# Designing a minibinder against Spx

This site on the bacterial regulatory protein Spx poses a problem of competition with water. Its helices and loops expose many lysines, an arginine and several small polar residues, with hydrophobic side chains scattered among them. A binder must compensate for the water it strips from each polar group while fitting the shape of the surface.

Target sequence: MKVLFIEYPKCSTCQKAKKHLLSLGVEVEARHIVEDTPSVEELTAWWKRSGLPLKKFFNTSGNLYKELHMKERLPLMSEEEQLKLLSEHGMLIKRPLLVTEQVVLVGFKEENYTNLCSQS

Starting binder, 68 residues: EEYFDEYELNNYFSDVNFEDFKEWLKEKKGITLKSEDEMEEYDDFMEEYSEENYEERKEEAKEKMRRR

The two are predicted to dock like this:
């Protein structure tokens, strides 16, 4: 099983997630969320694959989220506008992202990683 | 002079302290958080926590960067 792991390497949550992910024995392709920010097209596809509300893709506890006044702006933005904004600001995107051909997980919950990756 | 890398500041700010959030969640919402893994289940409350404590948390993040 090969997975794409979108991370900010200095993020403690990403580090914990990656350590857990590697312990599950899957082949991991790591991608830096700032240096190689997901495109609008990637985020759109991942959002639809995730089945989650688009807001889940926003780093709502982050400084940039607050500085851009996203709590007030999000209800006024179309989904297309939100996806474009995420693609322009890697630190605005909730991290880590775990992307497979069938599933996208947003943020880190150990149980979800274990359940997804332990199906063999 | 105090220069703070915007990406590192954002990273430290986004790294919500488990014990602080656990205490806030119990005090404000009556919810007992049993482990750090459960924090992800409470994204909406975490957003609220971050906003209520924004200035304090921003200063804490800067202090962490100063002491590295």
């Amino acid at each position: 099983m090969k997975v794409l792991f979108i991370e900010y390497p200095k993020c403690s949550t990403c580090q914990k997630a990656k350590k857990h992910l590697l312990s599950l024995g899957v082949e991991v392709e790591a991608r830096h969320i700032v240096e190689d920010t997901p495109s609008v097209e990637e985020l759109t596809a991942w959002w639809k694959r995730s089945g989650l509300p688009l807001k889940k893709f926003f780093n709502t506890s982050g400084n940039l989220y607050k500085e851009l006044h996203m709590k007030e702006r999000l209800p006024l933005m179309s989904e297309e506008e939100q996806l474009k904004l995420l693609s322009e600001h890697g630190m605005l995107i909730k991290r880590p992202l775990l992307v497979t051909e069938q599933v996208v997980l947003v943020g880190f919950k150990e149980e979800n990683y274990t359940n997804l990756c332990s199906q063999s | 002079e105090e220069y703070f890398d915007e990406y590192e500041l954002n990273n430290y700010f986004s790294d919500v302290n488990f014990e602080d959030f656990k205490e806030w969640l119990k005090e404000k919402k009556g919810i007992t958080l049993k482990s750090e893994d459960e924090m992800e289940e409470y994204d909406d409350f975490m957003e609220e926590y971050s906003e209520e404590n924004y200035e304090e948390r921003k200063e804490e993040a800067k202090e962490k960067m100063r002491r590295r």

All structures and binding effects described here are inferred by computation, not observed in experiments. Every substitution is made in the binder, and each variant is compared with the parent sequence, meaning the best design up to that point.

## 1. Asn10→Asp

Q: Does Asn10→Asp, in helix 1, favour binding or disfavour it?

A: It strongly favours predicted binding, and the variant becomes the parent sequence. Asn10 rests against the target's Asn63 and Met91. Aspartate keeps those contacts and adds hydrogen bonds to the backbone of target Asn63 and Leu64, while the backbone of binder Ser14 gains a hydrogen bond to target Ser61. Asn63 and Leu64 begin a target helix, where exposed backbone NH groups probably suit a negatively charged acceptor better than a neutral amide.

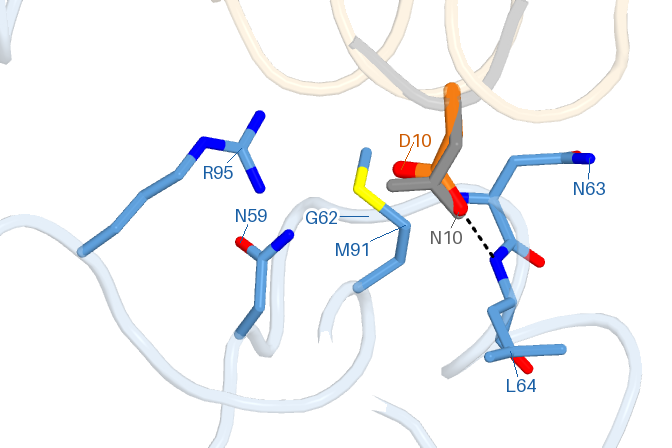
Asn10→Asp, with the old side chain in gray, the new one in orange and target residues, including Asn63, Leu64 and Met91, in blue. Here and below, any dashes link polar atoms that lie close in one sampled model; the text goes by what most predictions agree on, which may be fewer bonds.

## 2. Glu47→Asn

Q: Does the Glu47→Asn variant, altered in helix 4, retain less affinity for the target than the parent sequence?

A: No, its predicted affinity is about the same, and Glu47 stays. Asparagine gives up a salt bridge to target Lys55 and a hydrogen bond to Tyr65, but still lies against the target's Thr60 and Tyr65 and now bonds to the Thr60 backbone. New contacts here and at binder Asp37 may offset the losses.

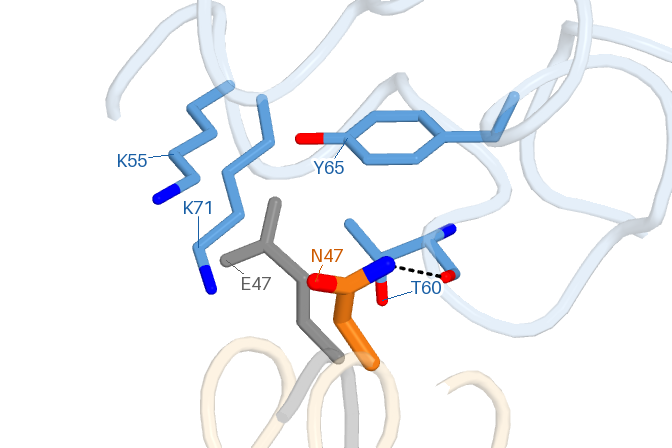
Glu47→Asn beside target Lys55, Thr60, Tyr65 and Lys71.

## 3. Ser14→Leu and Glu36→Asp

Q: What do Ser14→Leu in helix 1 and Glu36→Asp in helix 3 do to the strength of the complex?

A: They are predicted to weaken it greatly, and neither is kept. In the parent sequence, Ser14 hydrogen-bonds to target Asn59 and Ser61, and Glu36 pairs with target Lys16. The variant cannot be placed reliably on the target, so its contacts are unknown. Leucine replaces a hydroxyl with bulk and aspartate has a shorter reach than glutamate, so either could be responsible.

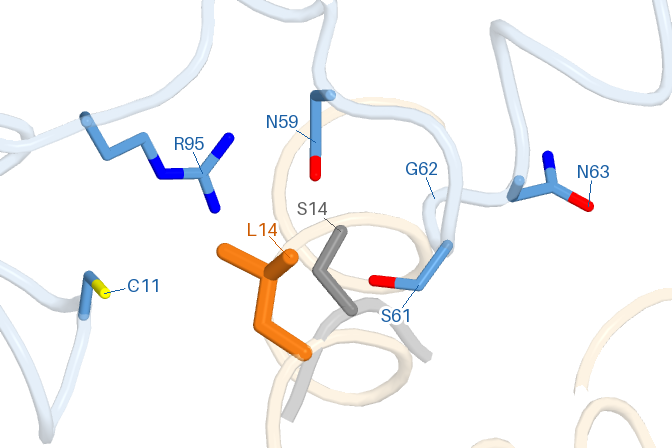
Ser14→Leu near target Asn59, Ser61 and Arg95.

## 4. Asp10→Tyr and Tyr54→Trp

Q: Do Asp10→Tyr in helix 1 and Tyr54→Trp in helix 4 favour binding or disfavour it?

A: They heavily disfavour computed binding and are discarded. No dependable bound structure emerges. The substitutions remove both the carboxylate that bonds to the backbone of target Asn63 and Leu64 and the tyrosine that contacts target Asn63 and Lys66. This variant alone cannot separate their effects.

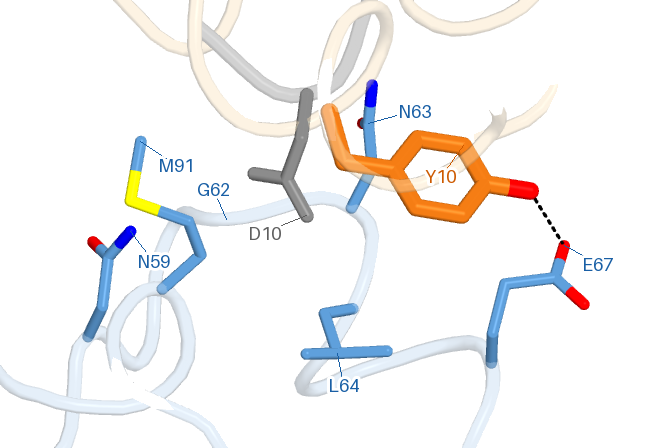
Asp10→Tyr near target Asn63, Leu64, Glu67 and Met91.

## 5. Val16→Gln and Asp37→Glu

Q: With Val16→Gln in the loop after helix 1 and Asp37→Glu in helix 3, does the variant retain less affinity than the parent sequence?

A: Yes, it is predicted to retain less, so it is set aside. Val16 only grazes target Ser61, and glutamine finds no lasting partner. Glu37 lies more fully against target Lys109 than aspartate does and bonds to the backbone of Glu110, but sits near that target residue's negative charge. Binder Ser14 loses its bond to target Ser61, and binder Asp44 its salt bridge to target Lys55. Repulsion and these losses may both contribute.

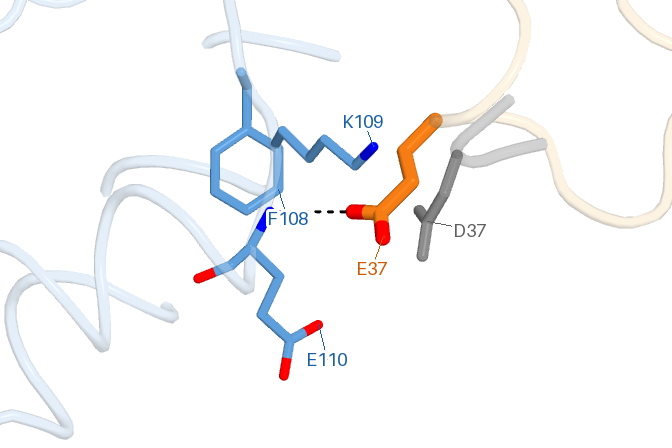
Asp37→Glu beside target Phe108, Lys109 and Glu110.

## 6. Asp10→Tyr

Q: What does Asp10→Tyr alone do to the strength of the complex?

A: It greatly weakens the modelled complex, and Asp10 stays. The binder again has no trustworthy placement. This helix 1 substitution is therefore enough to produce a loss like that in variant 4, without Trp54. A large neutral ring probably cannot replace a compact carboxylate at the backbone of target Asn63 and Leu64.

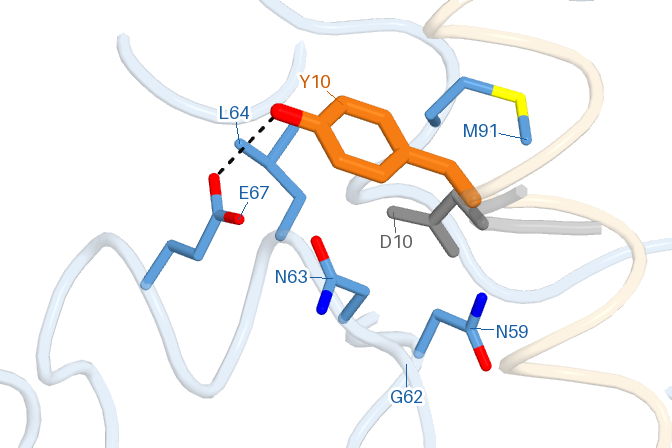
Asp10→Tyr with target Gly62, Asn63, Leu64 and Met91.

## 7. Tyr54→Ser

Q: Does Tyr54→Ser, in helix 4, favour binding or disfavour it?

A: Neither, it seems from the prediction, and the parent sequence stands. Serine loses tyrosine's hydrogen bond to target Asn63 but still touches target Lys66. The ring and its hydrogen bond appear to add little, perhaps because water serves equally well as a partner.

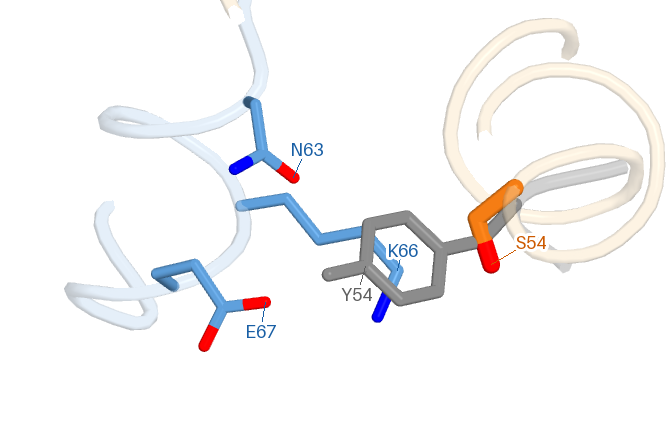
Tyr54→Ser beside target Asn63, Lys66 and Glu67.

## 8. Asp44→Leu

Q: Does the Asp44→Leu variant, changed in helix 4, retain less affinity than the parent sequence?

A: No, it is expected to retain about the same, and it is not adopted. Aspartate forms a salt bridge with target Lys55, whereas leucine simply leans against that residue. Lysine has a hydrocarbon stem as well as a charged tip, so one modest interaction may be replacing another.

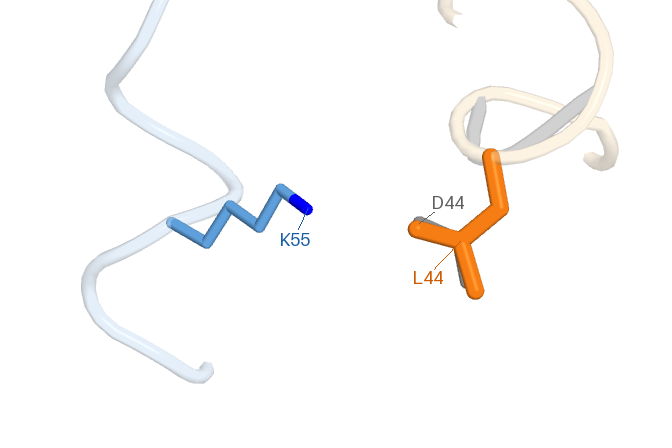
Asp44→Leu next to target Lys55.

## 9. Phe13→Tyr and Ser14→Tyr

Q: What do Phe13→Tyr and Ser14→Tyr, neighbours in helix 1, do to the strength of the complex?

A: They sharply reduce its predicted strength and are dropped. Tyr13 keeps phenylalanine's contacts with target Gly62 and Asn63 but loses Ser61. Tyr14 presses against target Cys11, Asn59 and Arg95, without serine's hydrogen bonds to Asn59 and Ser61. Binder Asp44 and Glu47 also lose contacts, suggesting that the added bulk changes how helix 4 sits. Neither substitution can be blamed individually.

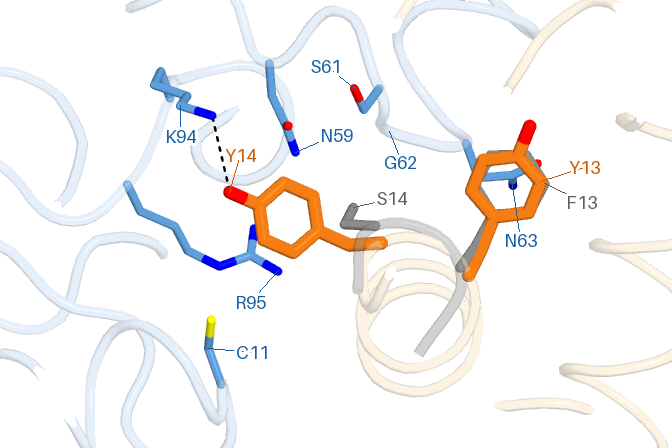
Phe13→Tyr and Ser14→Tyr among target Cys11, Asn59, Ser61, Asn63 and Arg95.

## 10. Asp10→Leu

Q: Does Asp10→Leu, in helix 1, favour binding or disfavour it?

A: It strongly disfavours predicted binding and is not kept. The bound arrangement is too uncertain to describe. Leucine is branched much like aspartate, but its side chain cannot accept hydrogen bonds from the backbone of target Asn63 and Leu64. Having target Met91 nearby apparently does not make this a hydrophobic position.

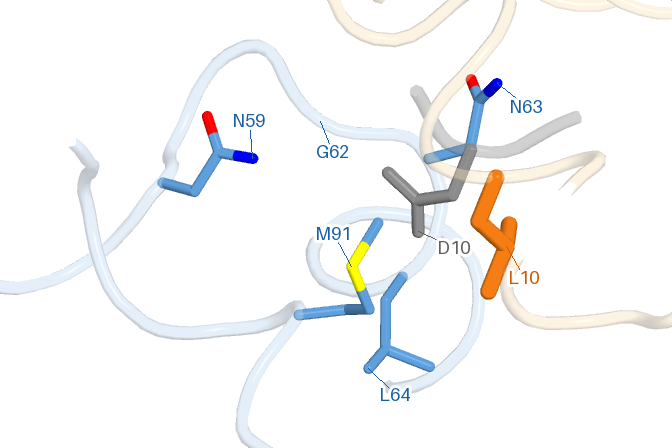
Asp10→Leu near target Asn63, Leu64 and Met91.

## 11. Asp10→Ser

Q: Does the Asp10→Ser variant retain less affinity than the parent sequence?

A: Yes, its computed affinity is far lower, so helix 1 keeps Asp10. Serine hydrogen-bonds to target Asn63 and touches Met91, but lacks aspartate's bonds to the target backbone. Next door, binder Asn11 loses its contacts with target Lys10, Cys11 and Arg95, and gains at binder Tyr54 and Arg57 do not compensate. Since asparagine, tyrosine and leucine also fare poorly, the position seems to need aspartate's charge and reach, with polarity alone insufficient.

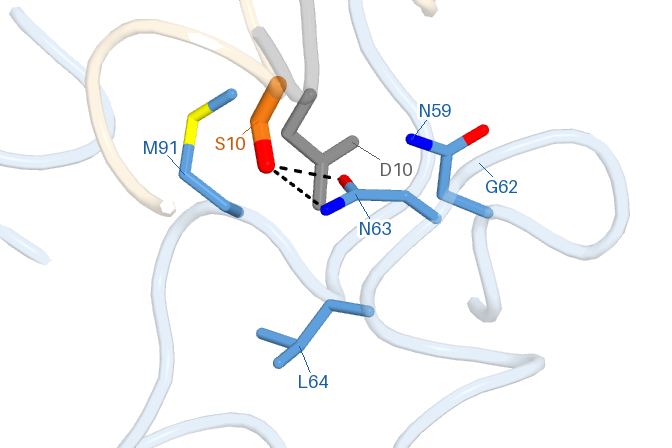
Asp10→Ser near target Asn59, Asn63, Leu64 and Met91.

## 12. Lys58→Val

Q: What does Lys58→Val, in helix 4, do to the strength of the complex?

A: Nothing notable is predicted, and Lys58 remains. The salt bridge to target Glu67 disappears, and valine only brushes target Asn63. A salt bridge often gains little over leaving both charges in water, which may be the case here.

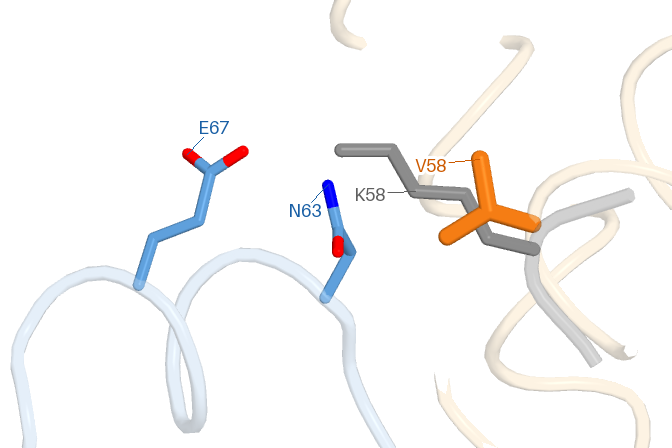
Lys58→Val with target Asn63 and Glu67.

## 13. Tyr54→Met

Q: Does Tyr54→Met, in helix 4, favour binding or disfavour it?

A: Neither, as modelled, so the parent sequence is unchanged. Like serine, methionine keeps contact with target Lys66 and gives up the hydrogen bond to Asn63. Elsewhere, binder Asp37 gains contacts while Glu47 and Lys58 lose some. Similar results with such different side chains suggest a tolerant position.

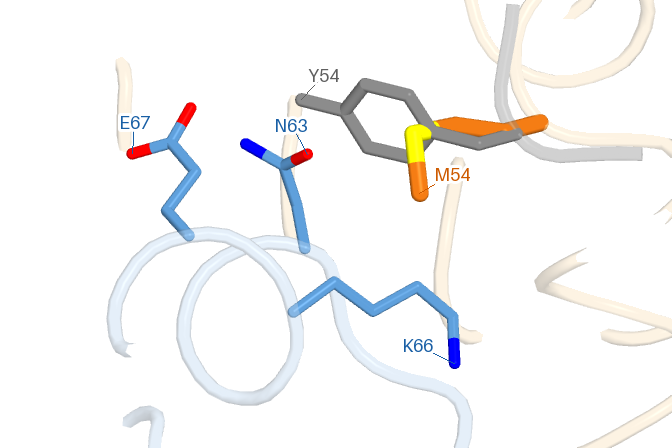
Tyr54→Met beside target Asn63, Lys66 and Glu67.

## 14. Glu41→Ala and Glu51→Asp

Q: With Glu41→Ala in helix 3 and Glu51→Asp in helix 4, does the variant retain less affinity than the parent sequence?

A: No, predicted affinity stays about level, and the variant is not carried forward. Alanine forfeits the salt bridge to target Lys109. Glu51 pairs with target Lys71 but lies near the target's negative Glu72, whereas Asp51 pairs with both Lys66 and Lys71 and avoids that repulsion. Binder Ser14, Asp44 and Glu47 lose contacts too. Gains and losses may cancel, or each may be small.

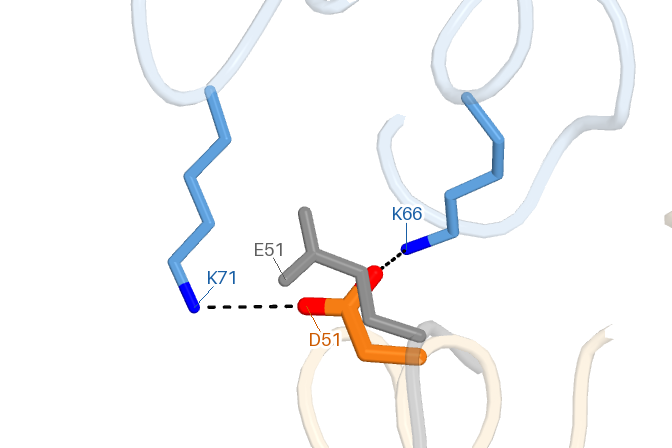
Glu51→Asp beside target Lys66 and Lys71.

## 15. Phe13→Leu

Q: What does Phe13→Leu, in helix 1, do to the strength of the complex?

A: It strengthens the predicted complex, and Leu13 joins Asp10 in the parent sequence. Phenylalanine covers target Ser61, Gly62 and Asn63, while leucine meets only Asn63. Binder Asp10 gains contact with target Gly62, and binder Asp37 with target Lys109 and Glu110, but salt bridges to target Lys10 and Lys71 are lost. The smaller side chain may let helix 1 settle better, though the contacts do not clearly explain the gain.

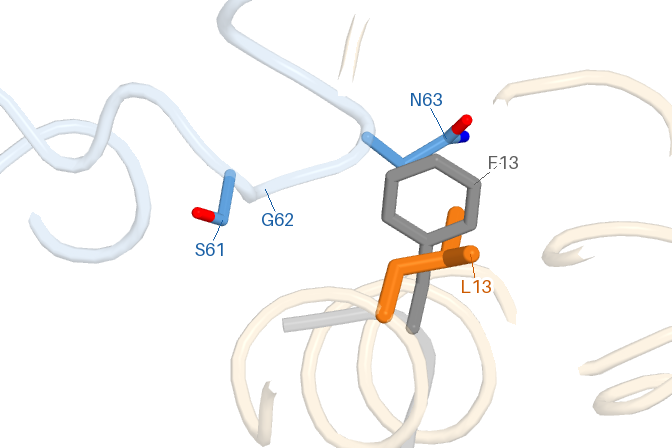
Phe13→Leu near target Ser61, Gly62 and Asn63.

## 16. Leu9→Tyr and Leu13→Ser

Q: Do Leu9→Tyr and Leu13→Ser, both in helix 1, favour binding or disfavour it?

A: They are predicted to disfavour it severely, and both leucines stay. Position 9 only skims target Asn63 with either side chain. Ser13 trades leucine's packing against that residue for glancing contact with target Ser61 and Asn63, and new contacts at binder Tyr7 and Glu8 do not rescue the variant. Lost hydrophobic packing is a plausible cause, but Tyr9 could also contribute.

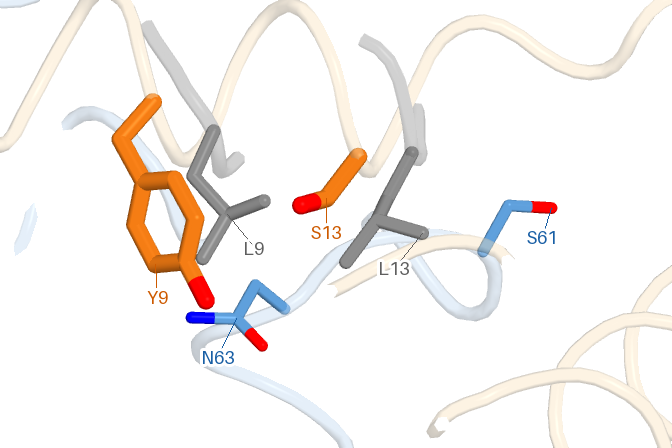
Leu9→Tyr and Leu13→Ser with target Ser61 and Asn63.

## 17. Asp15→Glu

Q: Does the Asp15→Glu variant, altered in the loop after helix 1, retain less affinity than the parent sequence?

A: No, it is computed to retain about the same, and Asp15 stays. Aspartate hydrogen-bonds to target Ser12. The longer glutamate touches target Cys11 and bonds to the side chains and backbone of Ser12 and Thr13. The cost of ordering a more flexible side chain, or the contacts lost at binder Asp37, may absorb any benefit.

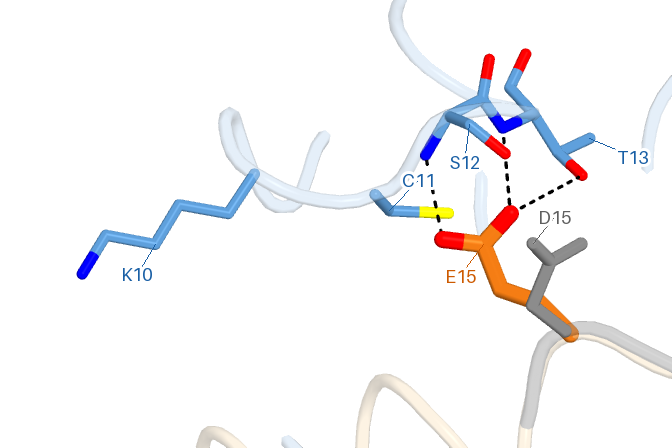
Asp15→Glu beside target Lys10, Cys11, Ser12 and Thr13.

## 18. Tyr7→Glu and Glu51→Asp

Q: What do Tyr7→Glu in helix 1 and Glu51→Asp in helix 4 do to the strength of the complex?

A: They strengthen the modelled complex, and both enter the parent sequence. Glu7 preserves tyrosine's packing against target Val34 and Met91, and adds packing and a hydrogen bond with target Tyr8. Glu51 by now pairs only with target Lys66 and remains near target Glu72. Asp51 bridges the target's Lys66 and Lys71 without that like-charge approach. Either substitution could help, and variant 14 does not settle which, because Asp51 comes with Ala41 there.

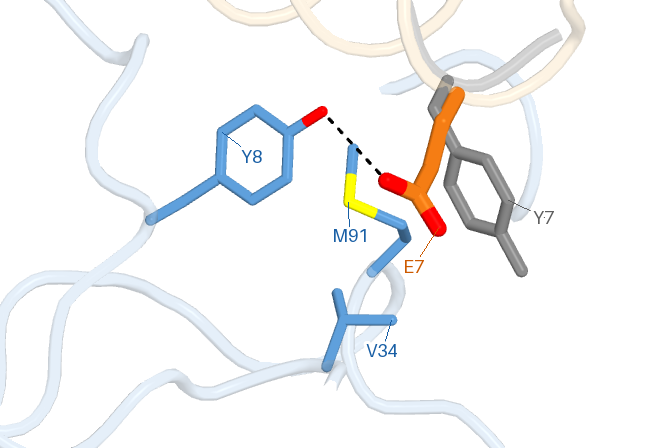
Tyr7→Glu beside target Tyr8, Val34 and Met91.

## 19. Asp15→Glu

Q: With Glu7 and Asp51 now in the binder, does the loop substitution Asp15→Glu favour binding or disfavour it?

A: Neither, according to the prediction, and it is not adopted. Glutamate again extends beyond target Ser12 to reach Cys11 and Thr13. This time nothing is lost elsewhere, so the added contacts themselves seem to bring little net benefit.

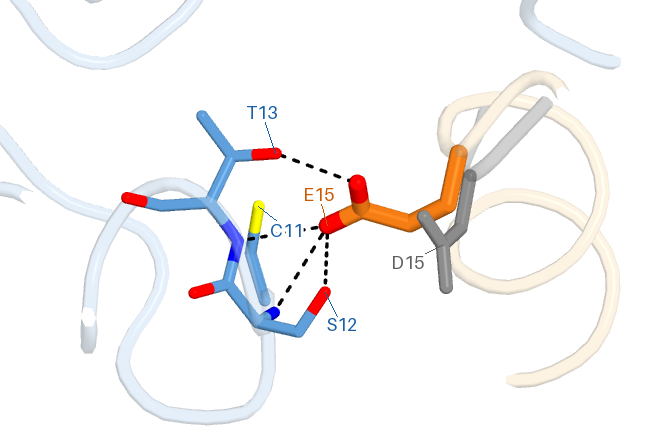
Asp15→Glu with target Cys11, Ser12 and Thr13.

## What Spx wants from a binder

The best design is variant 18, which carries Tyr7→Glu, Asn10→Asp, Phe13→Leu and Glu51→Asp. It is predicted to bind far better than the starting binder, and its interface is modelled with confidence.

Final sequence: EEYFDEEELDNYLSDVNFEDFKEWLKEKKGITLKSEDEMEEYDDFMEEYSDENYEERKEEAKEKMRRR

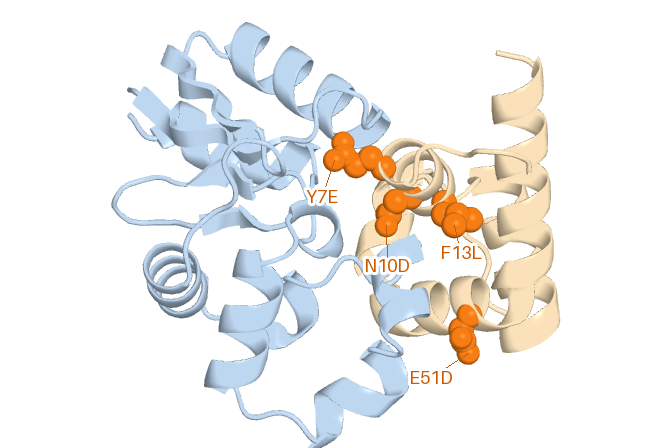
The whole final complex, with the target in pale blue, the binder in pale orange and the side chains that differ from the start as orange spheres.

Above all, the predictions favour aspartate at binder position 10, accepting hydrogen bonds from the backbone of target Asn63 and Leu64. Asparagine, serine, leucine and tyrosine all fall far short. Along the same helix, they favour a medium-sized hydrophobic residue at position 13, with leucine ahead of phenylalanine. A small polar residue such as serine is the safer choice at position 14, facing target Asn59. Bulky residues there, and serine or tyrosine at 13, are best avoided, although that evidence comes from paired substitutions. Binder Asn11 reaches target Lys10 and Arg95, but alternatives to it are untested.

Around this centre, the predictions favour Glu7 and Asp51 together, the first meeting target Tyr8 and the second target Lys66 and Lys71. Other acidic residues in helices 3 and 4 complement the target's lysines, though individual salt bridges often appear dispensable, and extending an acid towards target Glu110 calls for caution. Binder positions 15, 44, 47, 54 and 58 tolerate the replacements tried without a predicted gain, so the priority is to preserve the fit of helix 1 against the target stretch from Asn59 to Leu64.